Side-chain preferences of a nanobody against an anti-sigma factor antagonist

The nanobody covers a largely helical face of a bacterial anti-sigma factor antagonist, where hydrophobic side chains lie among serines and basic residues, bordered by loops. All structures and binding outcomes described here come from computational prediction, and none has been measured.

Target sequence: MEVDERKENGITILVLKGRLDSNTSDQFGEKLYSLIQAGENKLVLDLGGVDYISSAGLRVIIKSVKDLKRIDGQLCLCSMKDYIREIFDLSGIATILPIHPTLEESLHAL

Starting nanobody: QVQLVESGGGLVQVGGSLRLSCVVSGSISPTSFMGWYRQAPGKRREMVADILNEILPEYAGSVKGRFTISRDNAKKTSYLQMNNVKPEDTGVYYCRLEQDGDYWGQGTQVTVSS

Co-folded model of the target and the binder:
Amino acid sequence: MEVDERKENGITILVLKGRLDSNTSDQFGEKLYSLIQAGENKLVLDLGGVDYISSAGLRVIIKSVKDLKRIDGQLCLCSMKDYIREIFDLSGIATILPIHPTLEESLHAL
Amino acid sequence: QVQLVESGGGLVQVGGSLRLSCVVSGSISPTSFMGWYRQAPGKRREMVADILNEILPEYAGSVKGRFTISRDNAKKTSYLQMNNVKPEDTGVYYCRLEQDGDYWGQGTQVTVSS
């Protein structure tokens, strides 16, 4: 899984490509944790390149939502393929963080 | 506050089946993980199966195709159906709930005999 980091107007954008599963989620979780520890409190994950997500991947996202909440930060997701978005809807995770169709919408919401 | 009670452990023949249950007392979140872990003598506790809400099961490679995890949020219960058991499945099986914290049951013994 590839992660491209960008910054725009005080917002950290992570563009993901590939699979967010048990083989990739630990390293991604460490990257998110280090950003939060460094004080990044406005994060967007662009999931447009994500083809697969497992429960291990969702665990990392849920943890990051909680970690950011502790520092009054926010995590937004965007650009999901329909079948990936359905996983978030059915699991109930869509109720705990904002999800937008596009990166631009997530940036405006932050 | 939150307690987990496992049941269904016992002796089972190689190739047989056994069903474990874990009932949660207290609050349970749909965005929580329920799982089954096991510990054989002299080994570390390892993940067997895990499920987010009622829909996203994940399995250790050693049990994939033989074990099925399910979860009924209305009954606050997780199930582990163990089919075609092998001697290496012997161990203490622990239920786990991960939500606002990490909660574990007391464990139930599963012994696979020939």

Numbering is sequential along each chain and follows no antibody scheme. Each round applies swaps to the reference, the best binder so far, which is initially the starting nanobody.

Round 1 tests T31R/F33E/R96Y. Binder Thr31 rests on target Gly92 and Ile93, binder Phe33 lies against target Ser55, Arg59 and Ile62, and binder Arg96 sits near the like-charged target Arg59. Computed binding drops sharply, and no reliable pose emerges. Placing charges against hydrophobic surface may outweigh any relief of repulsion.

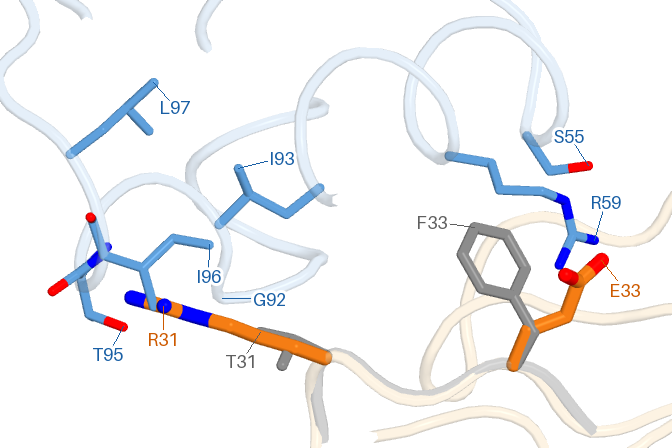
T31R and F33E near target Ser55, Arg59, Gly92 and Ile93, with old side chains gray, new ones orange and target residues blue. Dashes in these pictures mark polar contacts in a single prediction; only those that persist from model to model count as bonds in the text.

Round 2 makes T31I/E58D, pairing a swap beside target Gly92 and Ile93 with one at binder Glu58, which hydrogen-bonds to target Ser55 and the backbone of target Ala56. The variant outperforms in silico and becomes the reference. Binder Ile31 keeps the threonine's contacts and adds target Ile96, while binder Asp58 only grazes target Ser55. Better hydrophobic packing is the likely gain, although neither swap is tested alone.

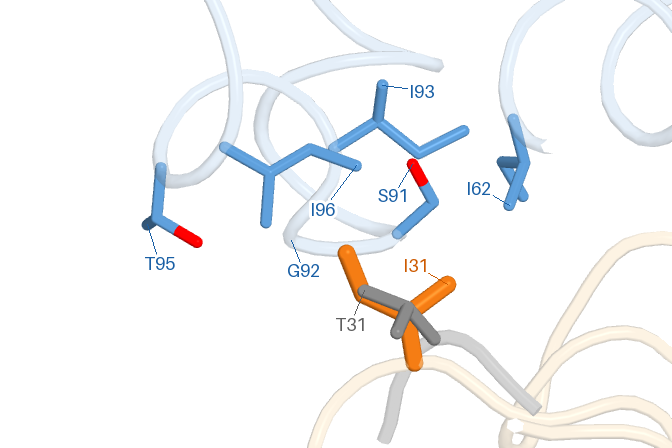
T31I beside target Gly92, Ile93 and Ile96.

In round 3, I31L/F33T/D100N alters that isoleucine, the phenylalanine over target Arg59 and Ile62, and binder Asp100, which brushes target Lys66. The combination is predicted to be severely damaging. The binder has no dependable placement, perhaps because threonine covers much less of the helix than a ring does.

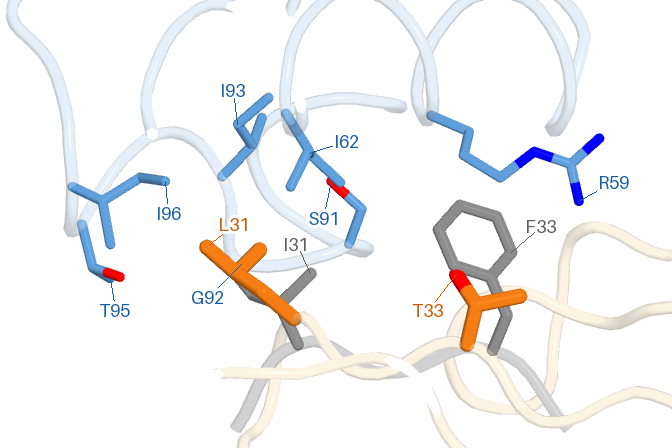
I31L and F33T near target Arg59, Ile62, Ile93 and Ile96.

Round 4, F33Q/N53V, replaces the same ring along with binder Asn53, which hydrogen-bonds to the backbone of target Ser91. The variant is predicted to bind far more weakly, and its pose is uncertain. Valine's side chain cannot form that bond, and glutamine is probably a poor partner for target Ile62.

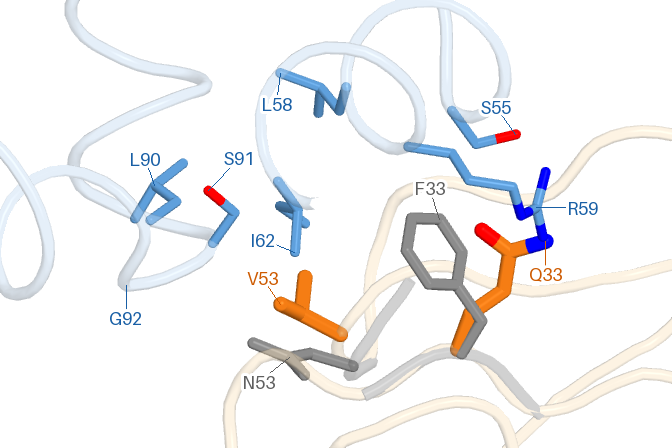
F33Q and N53V near target Arg59, Ile62 and Ser91.

Round 5 introduces P30I/F33S. Binder Pro30 has no lasting contact with the target, whereas binder Phe33 spans target Ser55, Arg59 and Ile62. This pair underperforms badly in silico, without a credible pose. Serine would leave the helix exposed, and losing proline may also loosen CDR1.

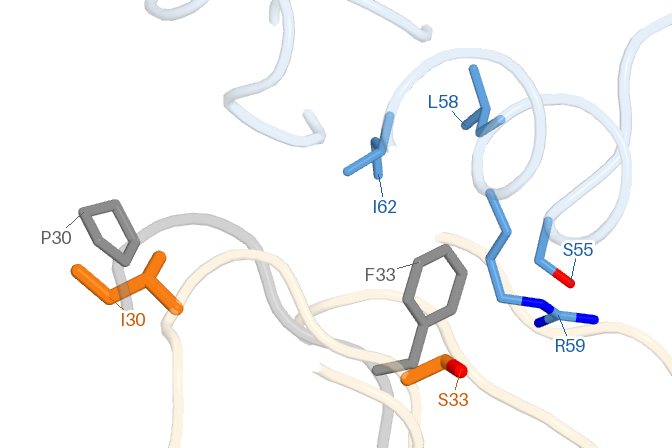
P30I and F33S, with target Ser55, Leu58, Arg59 and Ile62.

Round 6 combines F33I/D50G/L52W. Besides the ring, it replaces binder Asp50, which hydrogen-bonds to target Ser55 and forms a salt bridge with target Arg59, and binder Leu52, which touches target Leu58 and Ser91. Computed binding falls steeply, and the complex is poorly defined. Glycine forfeits the charge pairing, and tryptophan may crowd the leucine's site.

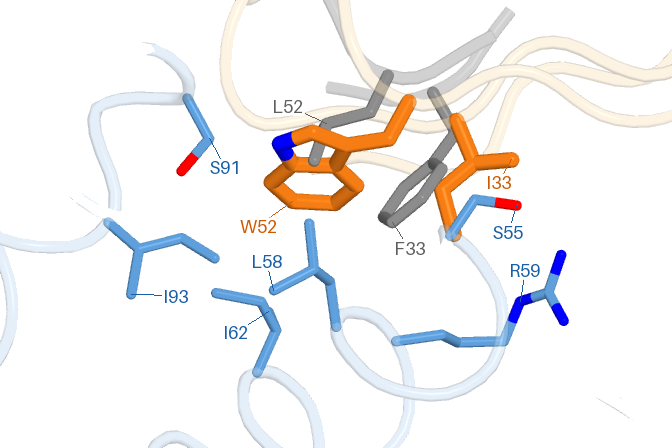
F33I and L52W near target Leu58, Arg59, Ile62 and Ser91.

Round 7, F33I/D100N, changes only the ring on the target helix and the aspartate at the fringe of target Lys66. It too is predicted to be highly damaging and yields no trustworthy pose. Since binder Asp100 makes so little contact, the ring is the likelier loss, suggesting that hydrophobicity alone does not suffice there.

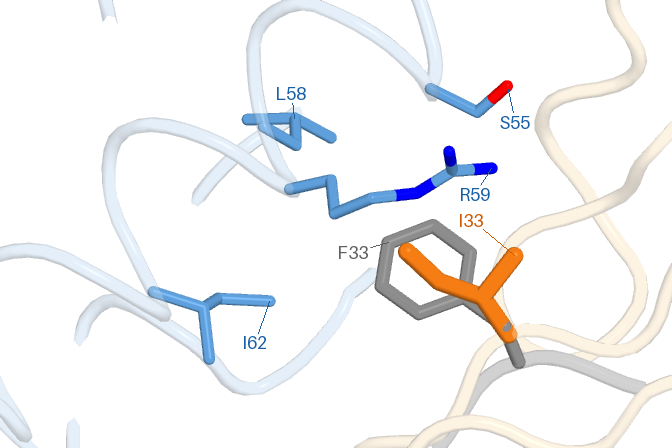
F33I facing target Ser55, Leu58, Arg59 and Ile62.

Round 8 applies L52F/I55Q in CDR2, where binder Leu52 meets target Leu58 and Ser91, and binder Ile55 meets target Leu90 and Ser91. Computed binding goes up, and both swaps enter the reference. Binder Phe52 additionally reaches target Ile93, binder Gln55 lies against target Ile87, and binder Phe33 gains target Leu58. Fuller hydrophobic coverage plausibly offsets the loss of hydrogen bonds to target Ser91 and Lys66.

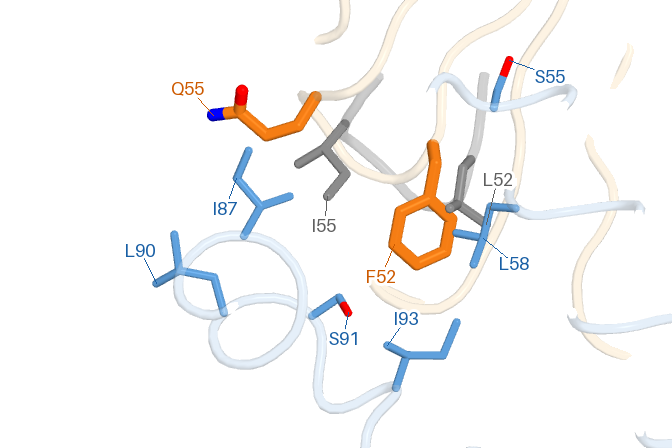
L52F and I55Q among target Leu58, Ile87, Leu90, Ser91 and Ile93.

Round 9 examines I31S/D50W/I51T. Binder Ile31 covers target Gly92 and Ile93, binder Asp50 engages target Ser55 and Arg59, and binder Ile51 skims target Ser55. The variant falls far short of the reference in silico and finds no settled pose. Losing both a hydrophobic contact and a salt bridge is a plausible cause.

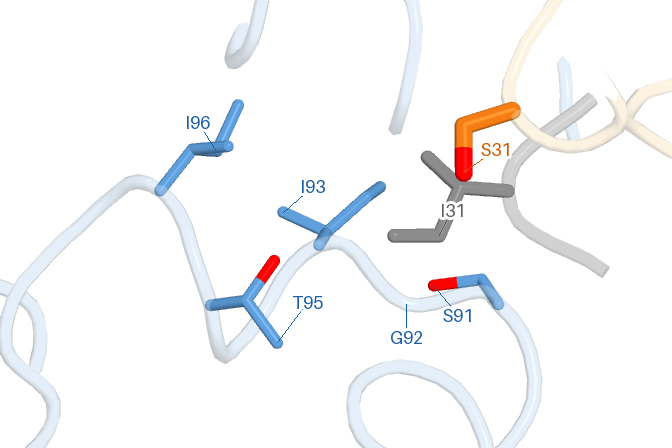
I31S beside target Gly92, Ile93 and Ile96.

Round 10 makes D58W/E98W. In the current reference, binder Asp58 hydrogen-bonds to target Ser22 and Ser54, and binder Glu98 forms a salt bridge with target Arg59. Much weaker binding is predicted, with no convincing pose. In this setting the tryptophans apparently cannot make up for the polar contacts they remove.

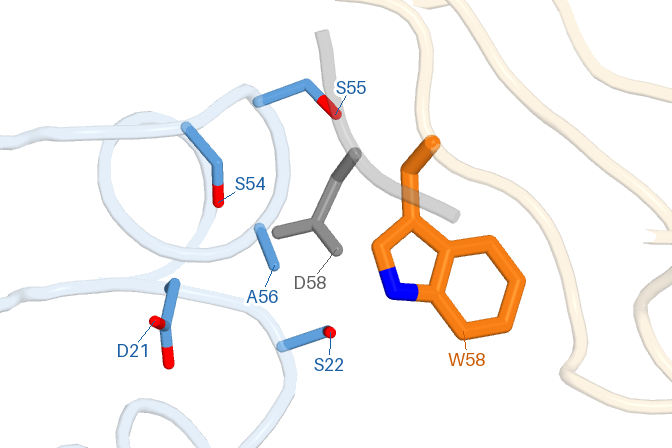
D58W near target Ser22, Ser54 and Ser55.

Round 11, D50Y/Y59T/R96E, replaces the aspartate paired with target Arg59, the arginine close to it, and binder Tyr59, whose backbone hydrogen-bonds to target Ser22. Computed binding goes down substantially. Binder Tyr50 makes only glancing contact with target Ser55 and Arg59, and binder Thr59 and Glu96 make no persistent contact. The new acid thus seems unable to substitute for the lost salt bridge.

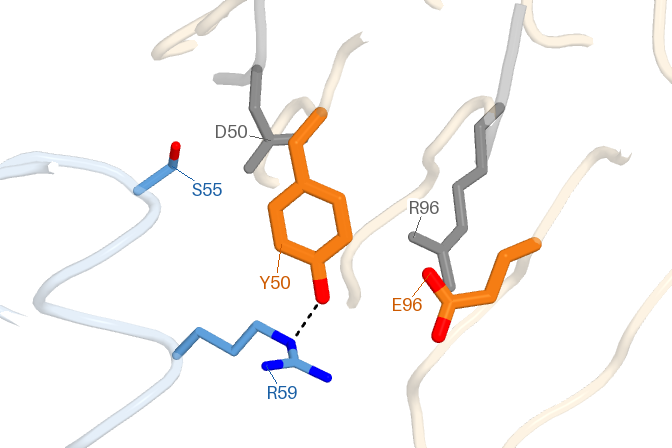
D50Y and R96E with target Ser55 and Arg59.

Round 12 tries F52I/E98W, exchanging the ring on target Leu58, Ser91 and Ile93 and the glutamate paired with target Arg59. The variant underperforms by a wide margin in silico. The pose shifts, with binder Trp98 lying on target Arg59 and Ile62 and binder Ile52 retaining only target Ser91. Leaving target Leu58 less covered may contribute.

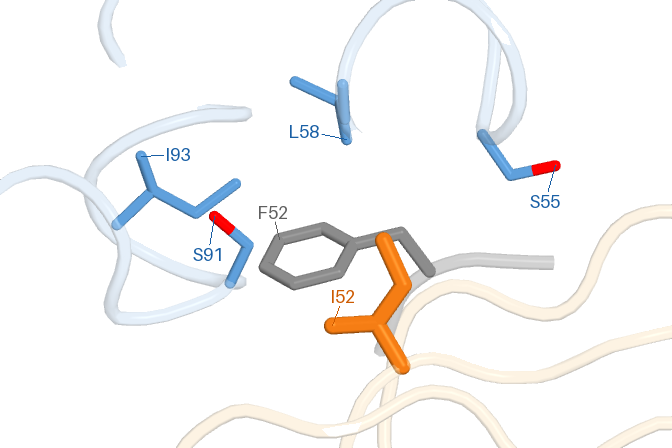
F52I near target Leu58, Ser91 and Ile93.

Round 13 tests F52I/D58W, removing the same ring together with the aspartate bonded to target Ser22 and Ser54. The pair is predicted to be tolerated, scarcely changing the outcome, and the reference stays. In a shifted pose, binder Trp58 lies against target Ser54, Ser55 and Leu58. It may restore the coverage of target Leu58 that the smaller binder Ile52 gives up.

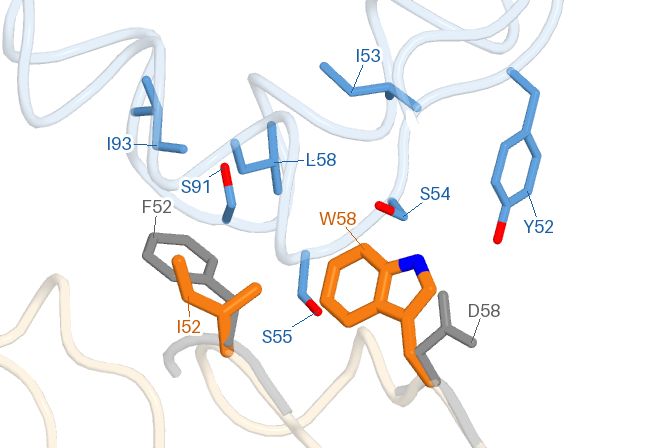
F52I and D58W with target Ser54, Ser55, Leu58 and Ser91.

Round 14 brings together F52I/D58W/E98W, replacing the ring on target Leu58, the aspartate at the target serines and the glutamate at target Arg59. The variant is predicted to bind far more tightly and becomes the reference. The pose again shifts, and binder Trp58 covers target Ser54, Ser55 and Leu58 while hydrogen-bonding to the backbone of target Ile53. Binder Trp98 lies across target Arg59 and Ile62, and binder Ile31 regains target Ile96.

No pair of these swaps improves on the round 8 design, so the benefit depends on all three. One reading is that the smaller binder Ile52 permits a pose in which both tryptophans fit, and that this pose pays off only when both are present.

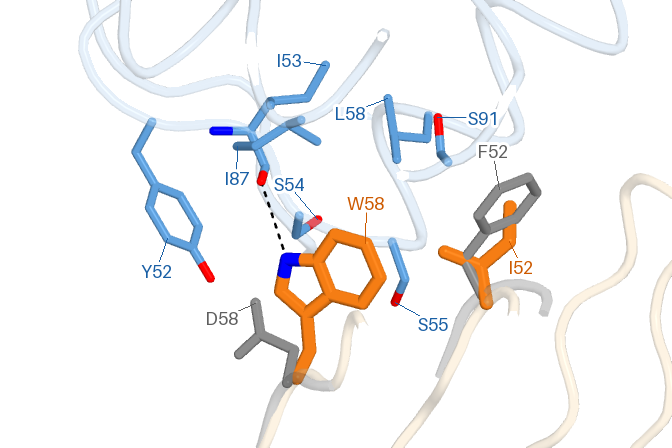
F52I and D58W with target Ile53, Ser54, Ser55, Leu58 and Ser91.

Round 15, F33Y/W58S/W98Q, alters the three binder aromatics along the target stretch from Ser54 to Ile62. Computed binding declines sharply, and no pose is well supported. Small or polar replacements would strip away the tryptophans' broad packing, so the effect of tyrosine's added hydroxyl cannot be judged.

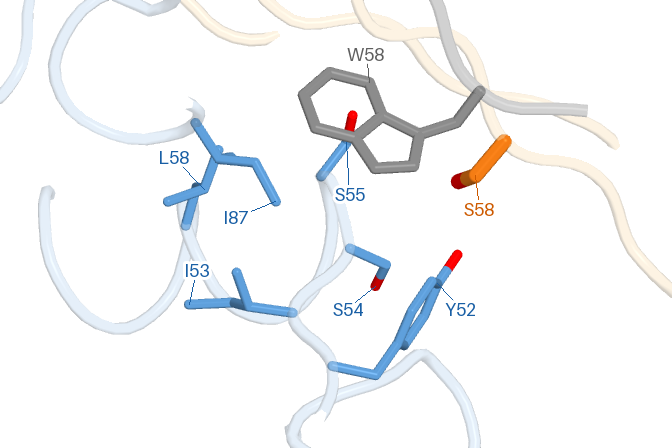
W58S near target Ile53, Ser54, Ser55 and Leu58.

In round 16, F33W/I52Q changes binder Phe33, on target Ser55, Leu58, Arg59 and Ile62, and binder Ile52, on target Ser91. The swaps are predicted to do major damage, leaving the binder's placement unclear. A larger ring may not fit, or glutamine may bury an unsatisfied polar group.

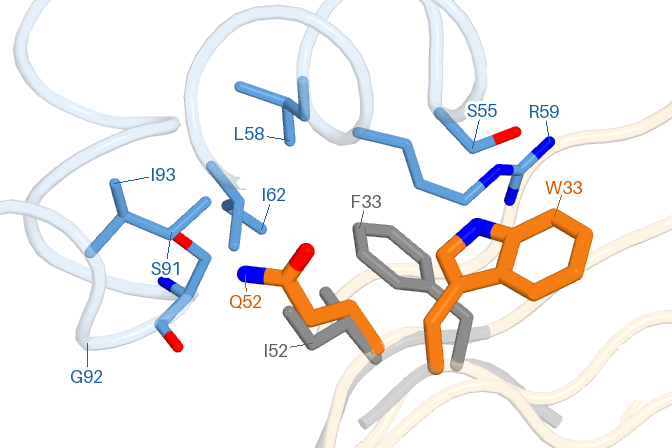
F33W and I52Q near target Leu58, Arg59, Ile62 and Ser91.

Round 17 applies Q55I/W58D to binder Gln55, now only brushing target Leu90, and the tryptophan on target Ser54, Ser55 and Leu58. The variant greatly underperforms in silico and lacks a reliable pose. Both incoming residues served in an earlier reference, but binder Ile52 and Trp98 now appear to need Trp58, as round 12 also suggests.

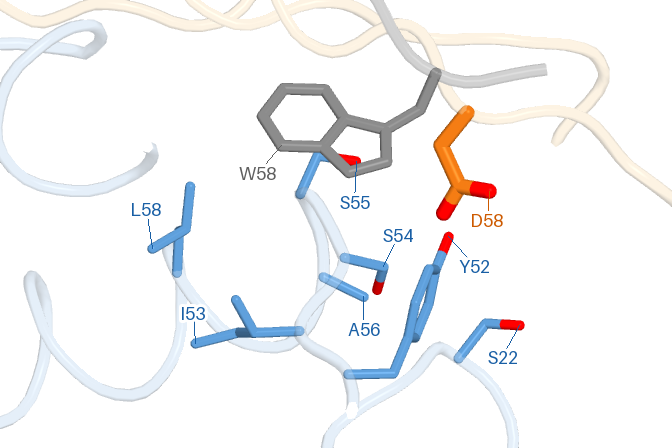
W58D near target Ile53, Ser54, Ser55 and Leu58.

Round 18 makes I31A/I52L/D100N, at binder positions touching target Gly92, Ile93 and Ile96, target Ser91 and, faintly, target Lys66, respectively. Predicted binding is much weaker and the pose indeterminate. Alanine is probably too short to reach the target isoleucines, though the other swaps may share responsibility.

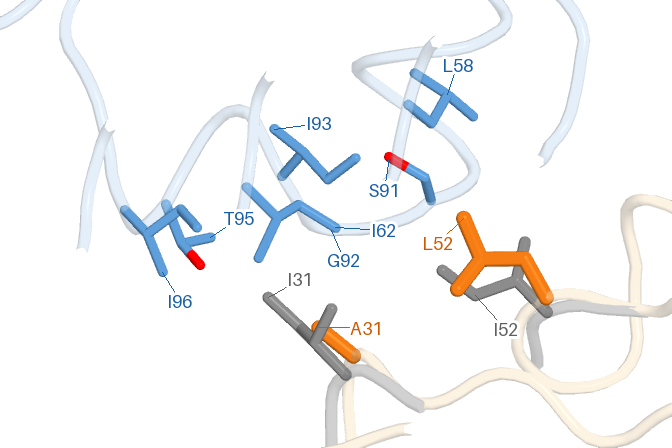
I31A and I52L near target Ser91, Gly92, Ile93 and Ile96.

Round 19, F33S/I52N, replaces the ring on the target helix and the isoleucine against target Ser91. Computed binding drops heavily, with no clear docked arrangement. Small polar side chains presumably cannot sustain the hydrophobic centre of the interface.

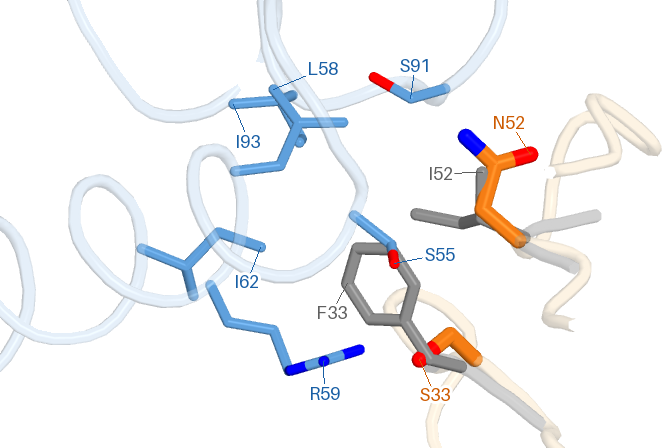
F33S and I52N near target Leu58, Arg59, Ile62 and Ser91.

The best design overall is that of round 14, which differs from the start by T31I/L52I/I55Q/E58W/E98W. It far outperforms the starting nanobody in silico, and its interface is predicted with confidence.

Final nanobody: QVQLVESGGGLVQVGGSLRLSCVVSGSISPISFMGWYRQAPGKRREMVADIINEQLPWYAGSVKGRFTISRDNAKKTSYLQMNNVKPEDTGVYYCRLWQDGDYWGQGTQVTVSS

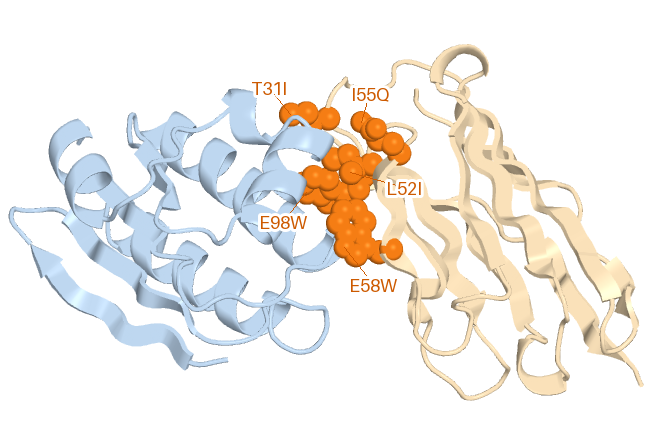
The final complex, with the target pale blue, the binder pale orange and side chains that differ from the start as orange spheres.

The predictions favor broad aromatic coverage of the target surface around Ser55, Leu58, Arg59 and Ile62. Binder Phe33 lies at its centre, flanked by Trp58 and Trp98, which are advantageous together when binder position 52 holds the compact isoleucine. Binder Ile31 suits the patch of target Gly92, Ile93 and Ile96, and binder Leu56 covers target Ile87. The favored polar anchors are binder Asp50, paired with target Ser55 and Arg59, and binder Asn53, bonded to the backbone of target Leu90 and Ser91.

The predictions argue against replacing binder Phe33 or Asp50, putting small or charged residues at binder position 31 or polar ones at 52, and separating the two tryptophans from each other or from Ile52. Because every round changes several residues, these preferences are firmer for the combinations than for any single position.